# Side-chain replacements in a minibinder against an Acinetobacter HEPN AbiU2-like domain-containing protein

Target sequence: MQLTLEQRSNYMHAYLNNTLLCVYAYYTKLQDFAENFGQRSYEDGVLQKTLINTQLDHIYLRLANLADRDERVCSFPQLKEAVLETITDIELRNKIEESAQNLYSNHLEKLNKDVRNQYVAHIGHEFEGVWSLFKGDKYDLPQILTEVLDYYDLLTQKKNTFPTKFGSHNLEFDMRAKLFS

Starting binder sequence: KMKYKLFKKLEAIKILLFYFYDGIIFGSDDPDDFSIESLKKVFDFVKHIFPDFSEELEKVYDKIVDKIKKQ

A model of the two together, with the target as the first chain:
């Protein structure tokens, strides 16, 4: 399937918008979880912990998919190639390539590998106690999101906003602003 | 950027709270897996990783200890 640059950009925008919504829901839930600790029963706390971990795992999966090289998926490699076909400015092309390399090498390659190996890592960490607590927190999620959005801004040559939608409803706030302002 | 610090604080607090709930589950299988001593070690480690949030982490730690003692 051959997608246009505009189609690829629009798919990526929607994907990032939904990812930001997932992140917002996660931190909103985590804040509620922390604030209500004193009143929460053990059983409810265990169930809520499980749900929060599921939310986080989903966020990591969505971020890992950004590095997917499969031409059939909405990913940064495919968008980058389409953008580069339209650019002759060597300085901009070099900036895009350098930014992509930094994003992948610093964050997305490691995350993609860890997501792929999650089954094995979960088994090992179940037997190691304290250190399993830090597996999900070894990624600086707010920093990764910032770099992901800045890269998308670079590829599209604008400061993107992500207006919130729920089906046919538009909410009056930008999810990026909700998370980072 | 201002919410970045809030999110990092929530991640630090999450580690302590999740250890509490995991410790209850796994501690029953191994008497050395969870104790007030092991909680203190995790707390000290989390403070080391997140030094900017030491006061908030101490408040959470005290709440966890209080909840353990009331069981």
């Amino acid at each position: 399937m051959q997608l246009t640059l505009e189609q690829r950009s629009n798919y990526m925008h929607a994907y990032l918008n939904n990812t930001l919504l997932c992140v917002y829901a996660y931190y909103t839930k985590l804040q509620d979880f922390a604030e209500n600790f004193g009143q929460r029963s053990y059983e409810d706390g265990v169930l809520q912990k499980t749900l929060i971990n599921t939310q986080l795992d989903h966020i990591y999966l969505r971020l890992a998919n950004l590095a997917d090289r499969d031409e059939r998926v909405c990913s940064f490699p495919q968008l980058k190639e389409a953008v580069l076909e339209t650019i002759t400015d060597i300085e901009l092309r070099n900036k895009i390539e350098e930014s992509a390399q930094n994003l992948y090498s610093n964050h997305l390659e490691k995350l993609n590998k860890d997501v792929r190996n999650q089954y094995v890592a979960h088994i090992g960490h179940e037997f190691e106690g304290v250190w399993s607590l830090f597996k999900g927190d070894k990624y600086d999620l707010p920093q990764i999101l910032t770099e992901v959005l800045d890269y998308y801004d670079l590829l599209t040559q604008k400061k993107n906003t992500f207006p919130t939608k729920f089906g046919s409803h538009n909410l009056e706030f930008d999810m990026r602003a909700k998370l980072f302002s | 950027k201002m919410k970045y610090k809030l999110f990092k604080k929530l991640e630090a607090i999450k580690i302590l709270l999740f250890y509490f709930y995991d410790g209850i589950i796994f501690g029953s299988d191994d008497p050395d897996d969870f104790s007030i001593e092991s909680l203190k070690k995790v707390f000290d480690f989390v403070k080391h990783i997140f030094p900017d949030f030491s006061e908030e982490l101490e408040k959470v730690y005290d709440k966890i200890v209080d909840k353990i003692k009331k069981q």

All structures and binding outcomes described here were predicted by computer rather than measured.

## 1. F20L

Replacing F20 with leucine, in the binder's first helix, was predicted to be deleterious. The phenylalanine had rested against target F37, whereas leucine lost that contact and only grazed target Y42. Binder I15 and I25 also lost their packing on target F134 and V46, respectively. A broad aromatic ring probably suited this aromatic patch better than a shorter, branched side chain. The starting design remained the incumbent.

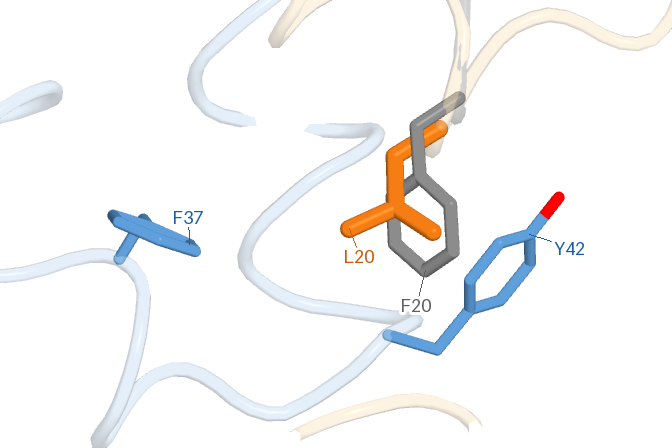
F20L beside target F37 and Y42, with the old side chain in gray, the new one in orange and target residues in blue. These views use one predicted model apiece and draw its polar contacts as dashes; the text follows the consensus of the predictions, so the two can differ.

## 2. Q71N

Shortening the binder's last residue through Q71N was predicted to be neutral. Neither amide made a lasting contact with the target, which probably explained the indifference. Elsewhere, binder Y19 lost its packing on target V130 at no evident cost. The incumbent stood.

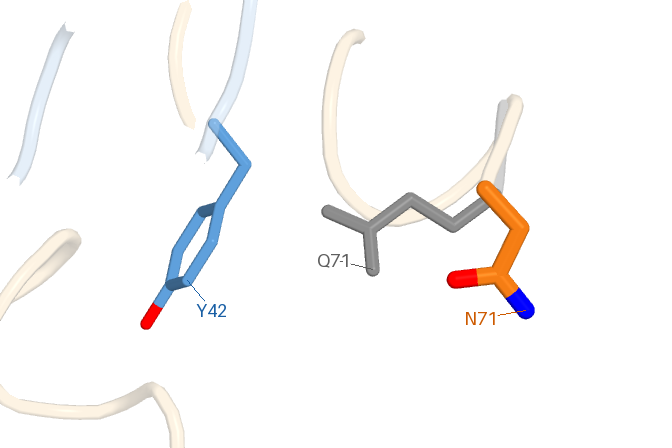
Q71N shown with target Y42.

## 3. F7L and I15L

For F7L and I15L together, both in the first helix, the predicted effect was neutral. L7 preserved the phenylalanine's packing on target Y27, P142 and L179 and added F180, suggesting that this hydrophobic site did not require a ring. Binder position 15 moved from target F134 to K135.

Binder L10 gained target Y27, while binder Y4, Y19 and F45 lost packing contacts. Gains and losses may have offset each other, and neither replacement was kept.

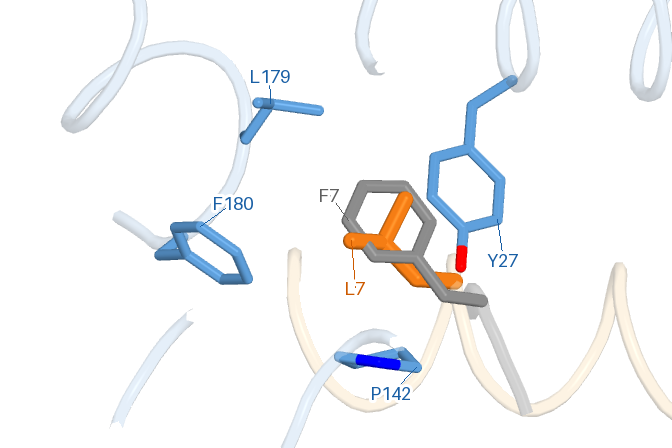
F7L among target Y27, P142, L179 and F180.

## 4. L10N

L10N, in the first helix, was predicted to be strongly deleterious and was discarded. Leucine had packed against target L30 and Q31, but with asparagine the binder could not be placed reliably on the target, so no new contacts could be read. Asparagine is polar and a poor helix former, and either property could have hurt at a position that had supplied nonpolar surface.

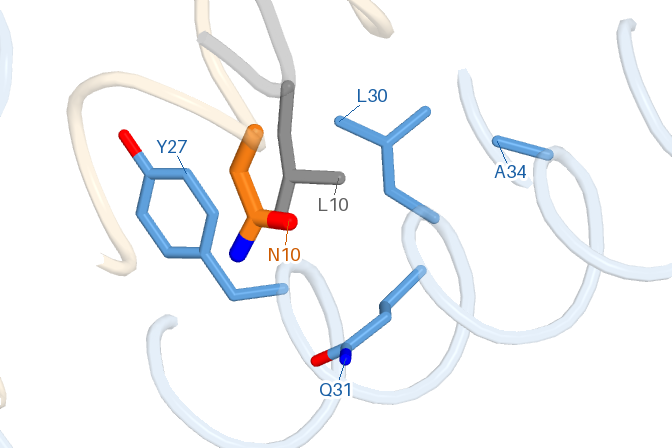
L10N with target Y27, L30, Q31 and A34.

## 5. I68F

A variant with I68F, in the binder's third helix, was predicted to be neutral. Isoleucine had no persistent target contact, and the larger phenylalanine merely brushed target Y42. Binder K67 gained a backbone hydrogen bond with Y42, while binder Y19 lost target V130. The ring apparently buried too little surface to matter, and the incumbent stayed.

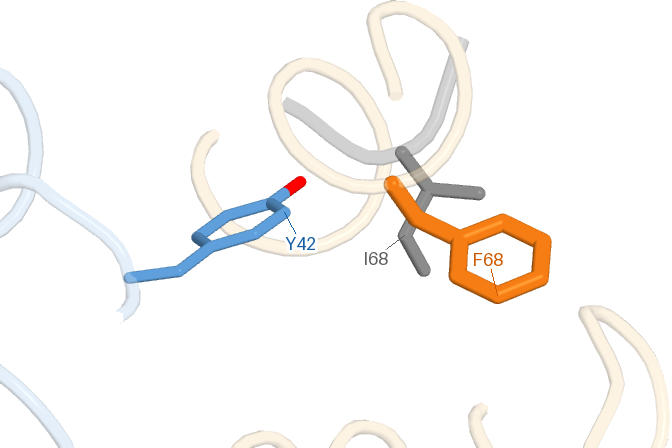
I68F near target Y42.

## 6. F7M and F20Y

The first-helix pair F7M and F20Y was predicted to be beneficial. Methionine, hydrophobic and flexible, retained target Y27, P142 and L179 and also reached F180. Tyrosine kept the ring against target F37 and added packing on Y42. Binder K3 gained target S181, while binder Y4 lost its packing on target D140.

Neither replacement could be credited alone. Leucine at position 7 had also reached F180 in a neutral variant, so that contact was no guarantee of a gain. Both replacements entered the new incumbent.

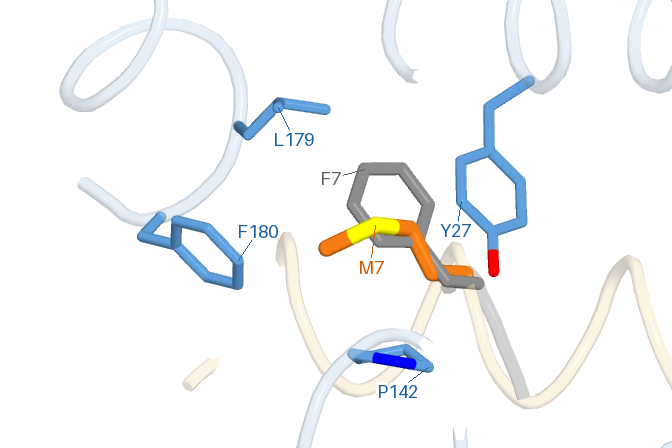
F7M among target Y27, P142, L179 and F180.

## 7. E11G and Y21K

Combining E11G and Y21K in the first helix was predicted to be severely deleterious. Binder E11 had packed against and hydrogen-bonded to target Y26 and Y27. Binder Y21 had lain among target F33, F37, Y42, G45, V46 and K49, with a backbone hydrogen bond to Y42.

The variant had no dependable binding arrangement. Glycine removed the hydrogen-bonding carboxylate and may have loosened the helix, while lysine brought a charge to a largely nonpolar site. Either or both could have been responsible, and neither was retained.

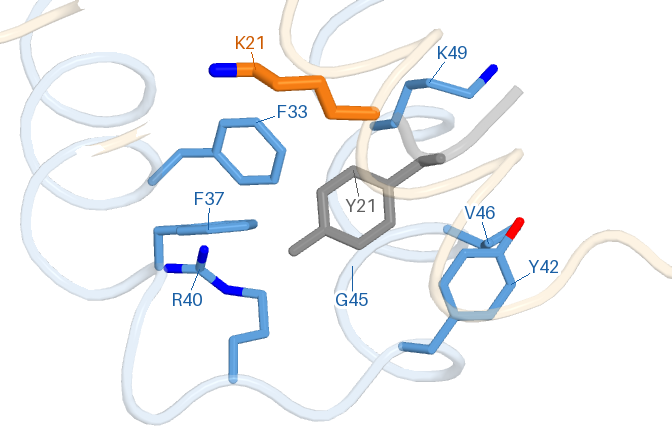
Y21K laid onto the earlier design's pose, with target F33, F37, R40, Y42, G45, V46 and K49.

## 8. M2F

M2F, in the binder's N-terminal loop, was predicted to be beneficial. Methionine had made no stable target contact. Phenylalanine packed against target Y24, Y27, T28, Q31 and L179, and its backbone hydrogen-bonded to that of target K178.

Binder K3 gave up its hydrogen bond to K178 and its packing on K178 and L179, while binder Y4 regained packing on target D140. The rigid ring probably anchored a loosely engaged terminus, more than repaying the loss at K3. This variant became the incumbent.

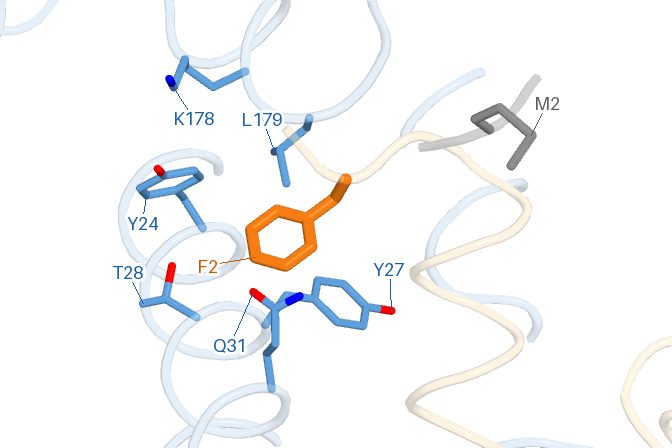
M2F with target Y24, Y27, T28, Q31, K178 and L179, the old binder laid onto the new pose.

## 9. M7I and L10V

The prediction for M7I with L10V, both in the first helix, was strongly deleterious. I7 held on to target Y27 and P142 but lost L179 and F180, whereas V10 still touched target L30 and Q31. Binder K8 lost its packing on target D140 and P142, and binder E11 lost its hydrogen bond to target Y26. Binder Y20 gained a backbone hydrogen bond with target Y42.

Isoleucine and valine both branch at the beta carbon, close to the backbone, which may have limited their reach and strained the helix. Their separate effects were unresolved, and the incumbent was retained.

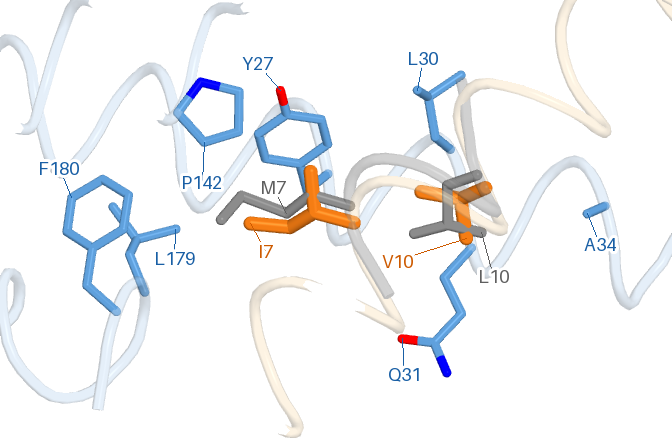
M7I and L10V with target Y27, L30, Q31, A34, P142, L179 and F180.

## 10. I15L

On its own, I15L was predicted to be neutral. In the incumbent, this first-helix position packed against target L133, and leucine did the same. The contact seemed to accept either hydrophobic shape, and isoleucine stayed.

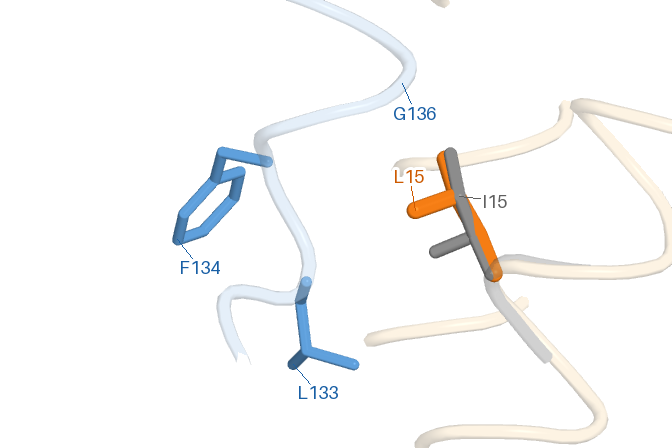
I15L near target L133, F134 and G136.

## 11. K63Q

Removing a third-helix charge through K63Q gave a neutral prediction. Glutamine lay against target F37 as lysine had, suggesting that the carbon portion of the side chain mattered more there than its charge. The replacement was not carried forward.

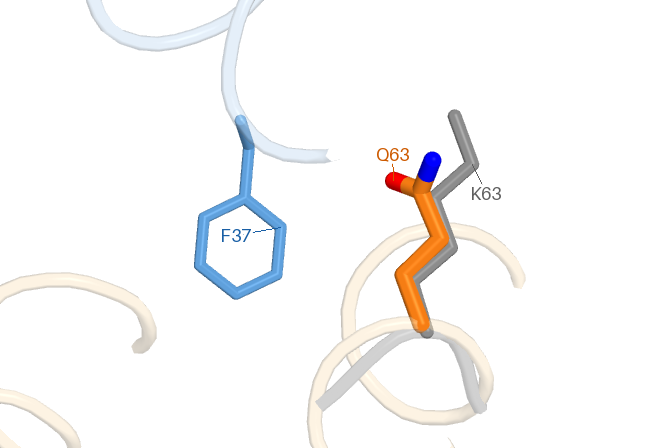
K63Q beside target F37.

## 12. L10H

Histidine in place of binder L10 was predicted to be deleterious. It still packed against target L30 and Q31. Binder F26 gained target G129, and binder K8 lost its packing on target D140.

With the same partners at position 10, the contacts alone did not explain the decline. A flat, polar ring may have fitted less well than leucine, consistent with the asparagine and valine variants if both hydrophobicity and shape mattered. L10 was kept.

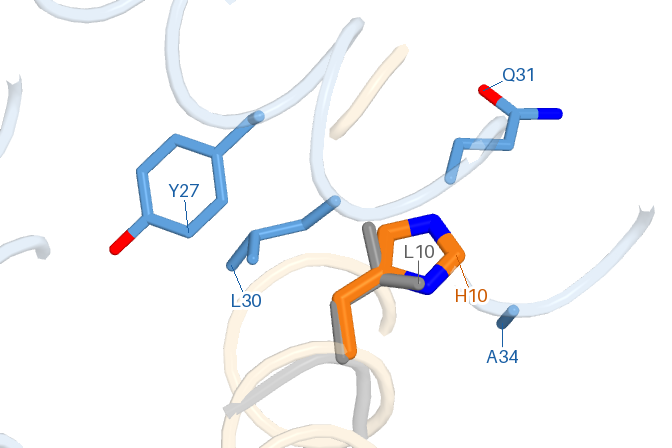
L10H with target Y27, L30, Q31 and A34.

## 13. K8R

K8R, in the first helix, was predicted to be neutral. Arginine preserved lysine's salt bridge with target D140 and its packing on D140 and P142, and added a hydrogen bond to the backbone of target G136. Either positive side chain apparently served, perhaps because the extra bond only replaced one to water. The incumbent was unchanged.

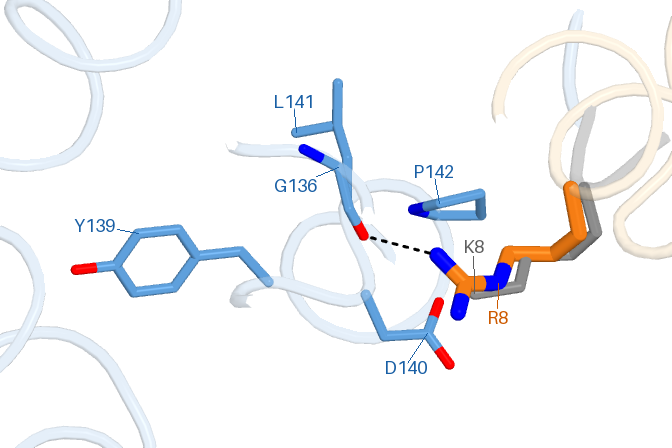
K8R near target G136, Y139, D140, L141 and P142.

## 14. L17G and Y19W

Together, the first-helix replacements L17G and Y19W were predicted to be deleterious. Leucine had packed on target F33, A34 and F37, but glycine only skimmed F33 and F37. Tryptophan made no sustained contact where tyrosine had touched target L133. Binder I13 gained target A34, while binder Y20 lost target F37.

Stripping a side chain from this hydrophobic patch was a plausible cause, although the variant did not separate that from the effect of tryptophan. Both replacements were dropped.

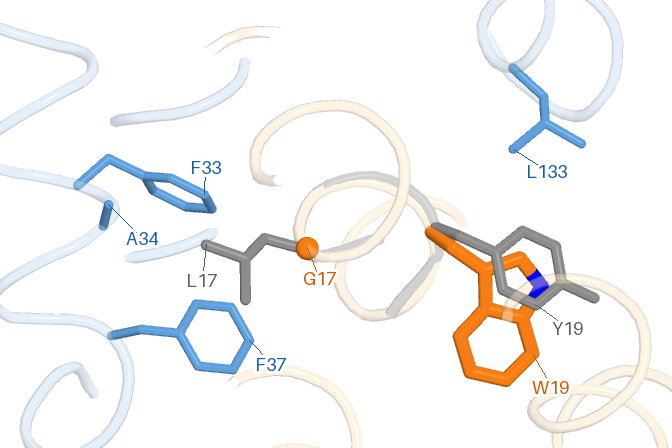
L17G and Y19W with target F33, A34, F37 and L133.

## 15. I25Q

The predicted effect of I25Q, late in the first helix, was neutral. Binder I25 had made a backbone hydrogen bond with target Y42, whereas glutamine had no regular target contact. That bond appeared dispensable, and the incumbent was kept.

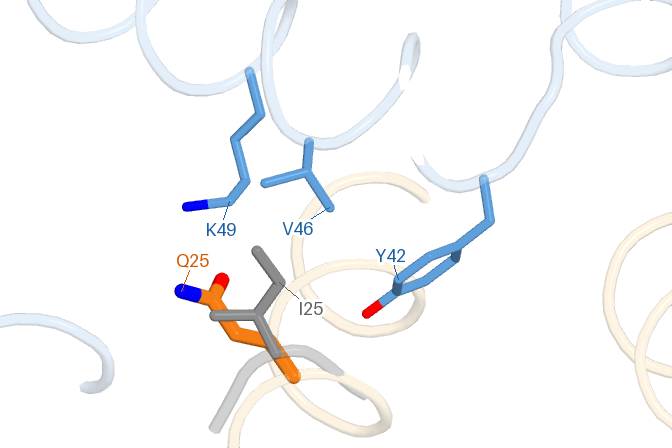
I25Q near target Y42, V46 and K49.

## The final design and what the predictions favored

The best design overall was variant 8, carrying M2F, F7M and F20Y. It was predicted to be far better than the start, with a confidently modelled interface.

Final binder sequence: KFKYKLMKKLEAIKILLFYYYDGIIFGSDDPDDFSIESLKKVFDFVKHIFPDFSEELEKVYDKIVDKIKKQ

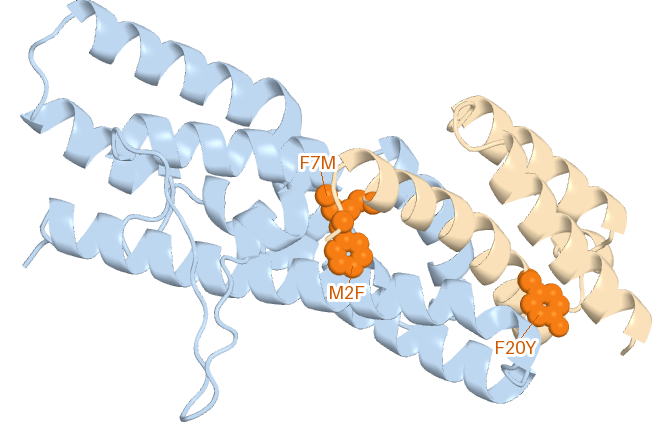
The final complex, with the target in pale blue, the binder in pale orange and side chains differing from the start as orange spheres.

The predictions favored a long binder helix with hydrophobic anchors toward both ends. At the N-terminal end, they favored phenylalanine at binder position 2 against target Y24, Y27 and L179, a hydrophobic side chain at 7 reaching target L179, and leucine at 10 against target L30 and Q31. Farther along, the favored design placed binder L17, F18, Y20 and Y21 across the patch around target F33, F37 and Y42, with an aromatic ring preferred to leucine at 20.

Polar contacts accompanied this packing: binder E11 with target Y26 and Y27, a positive residue at binder position 8 with target D140, and binder D22 with target K49. Binder F18 and D22 were never varied, so their importance was inferred from contacts alone. Binder positions 15, 25, 63, 68 and 71 tolerated the replacements tried.

The predictions argued against polar residues at binder position 10. From paired replacements only, they also cautioned against beta-branched residues at 7 and 10, glycine at 11 or 17, tryptophan at 19 and lysine at 21.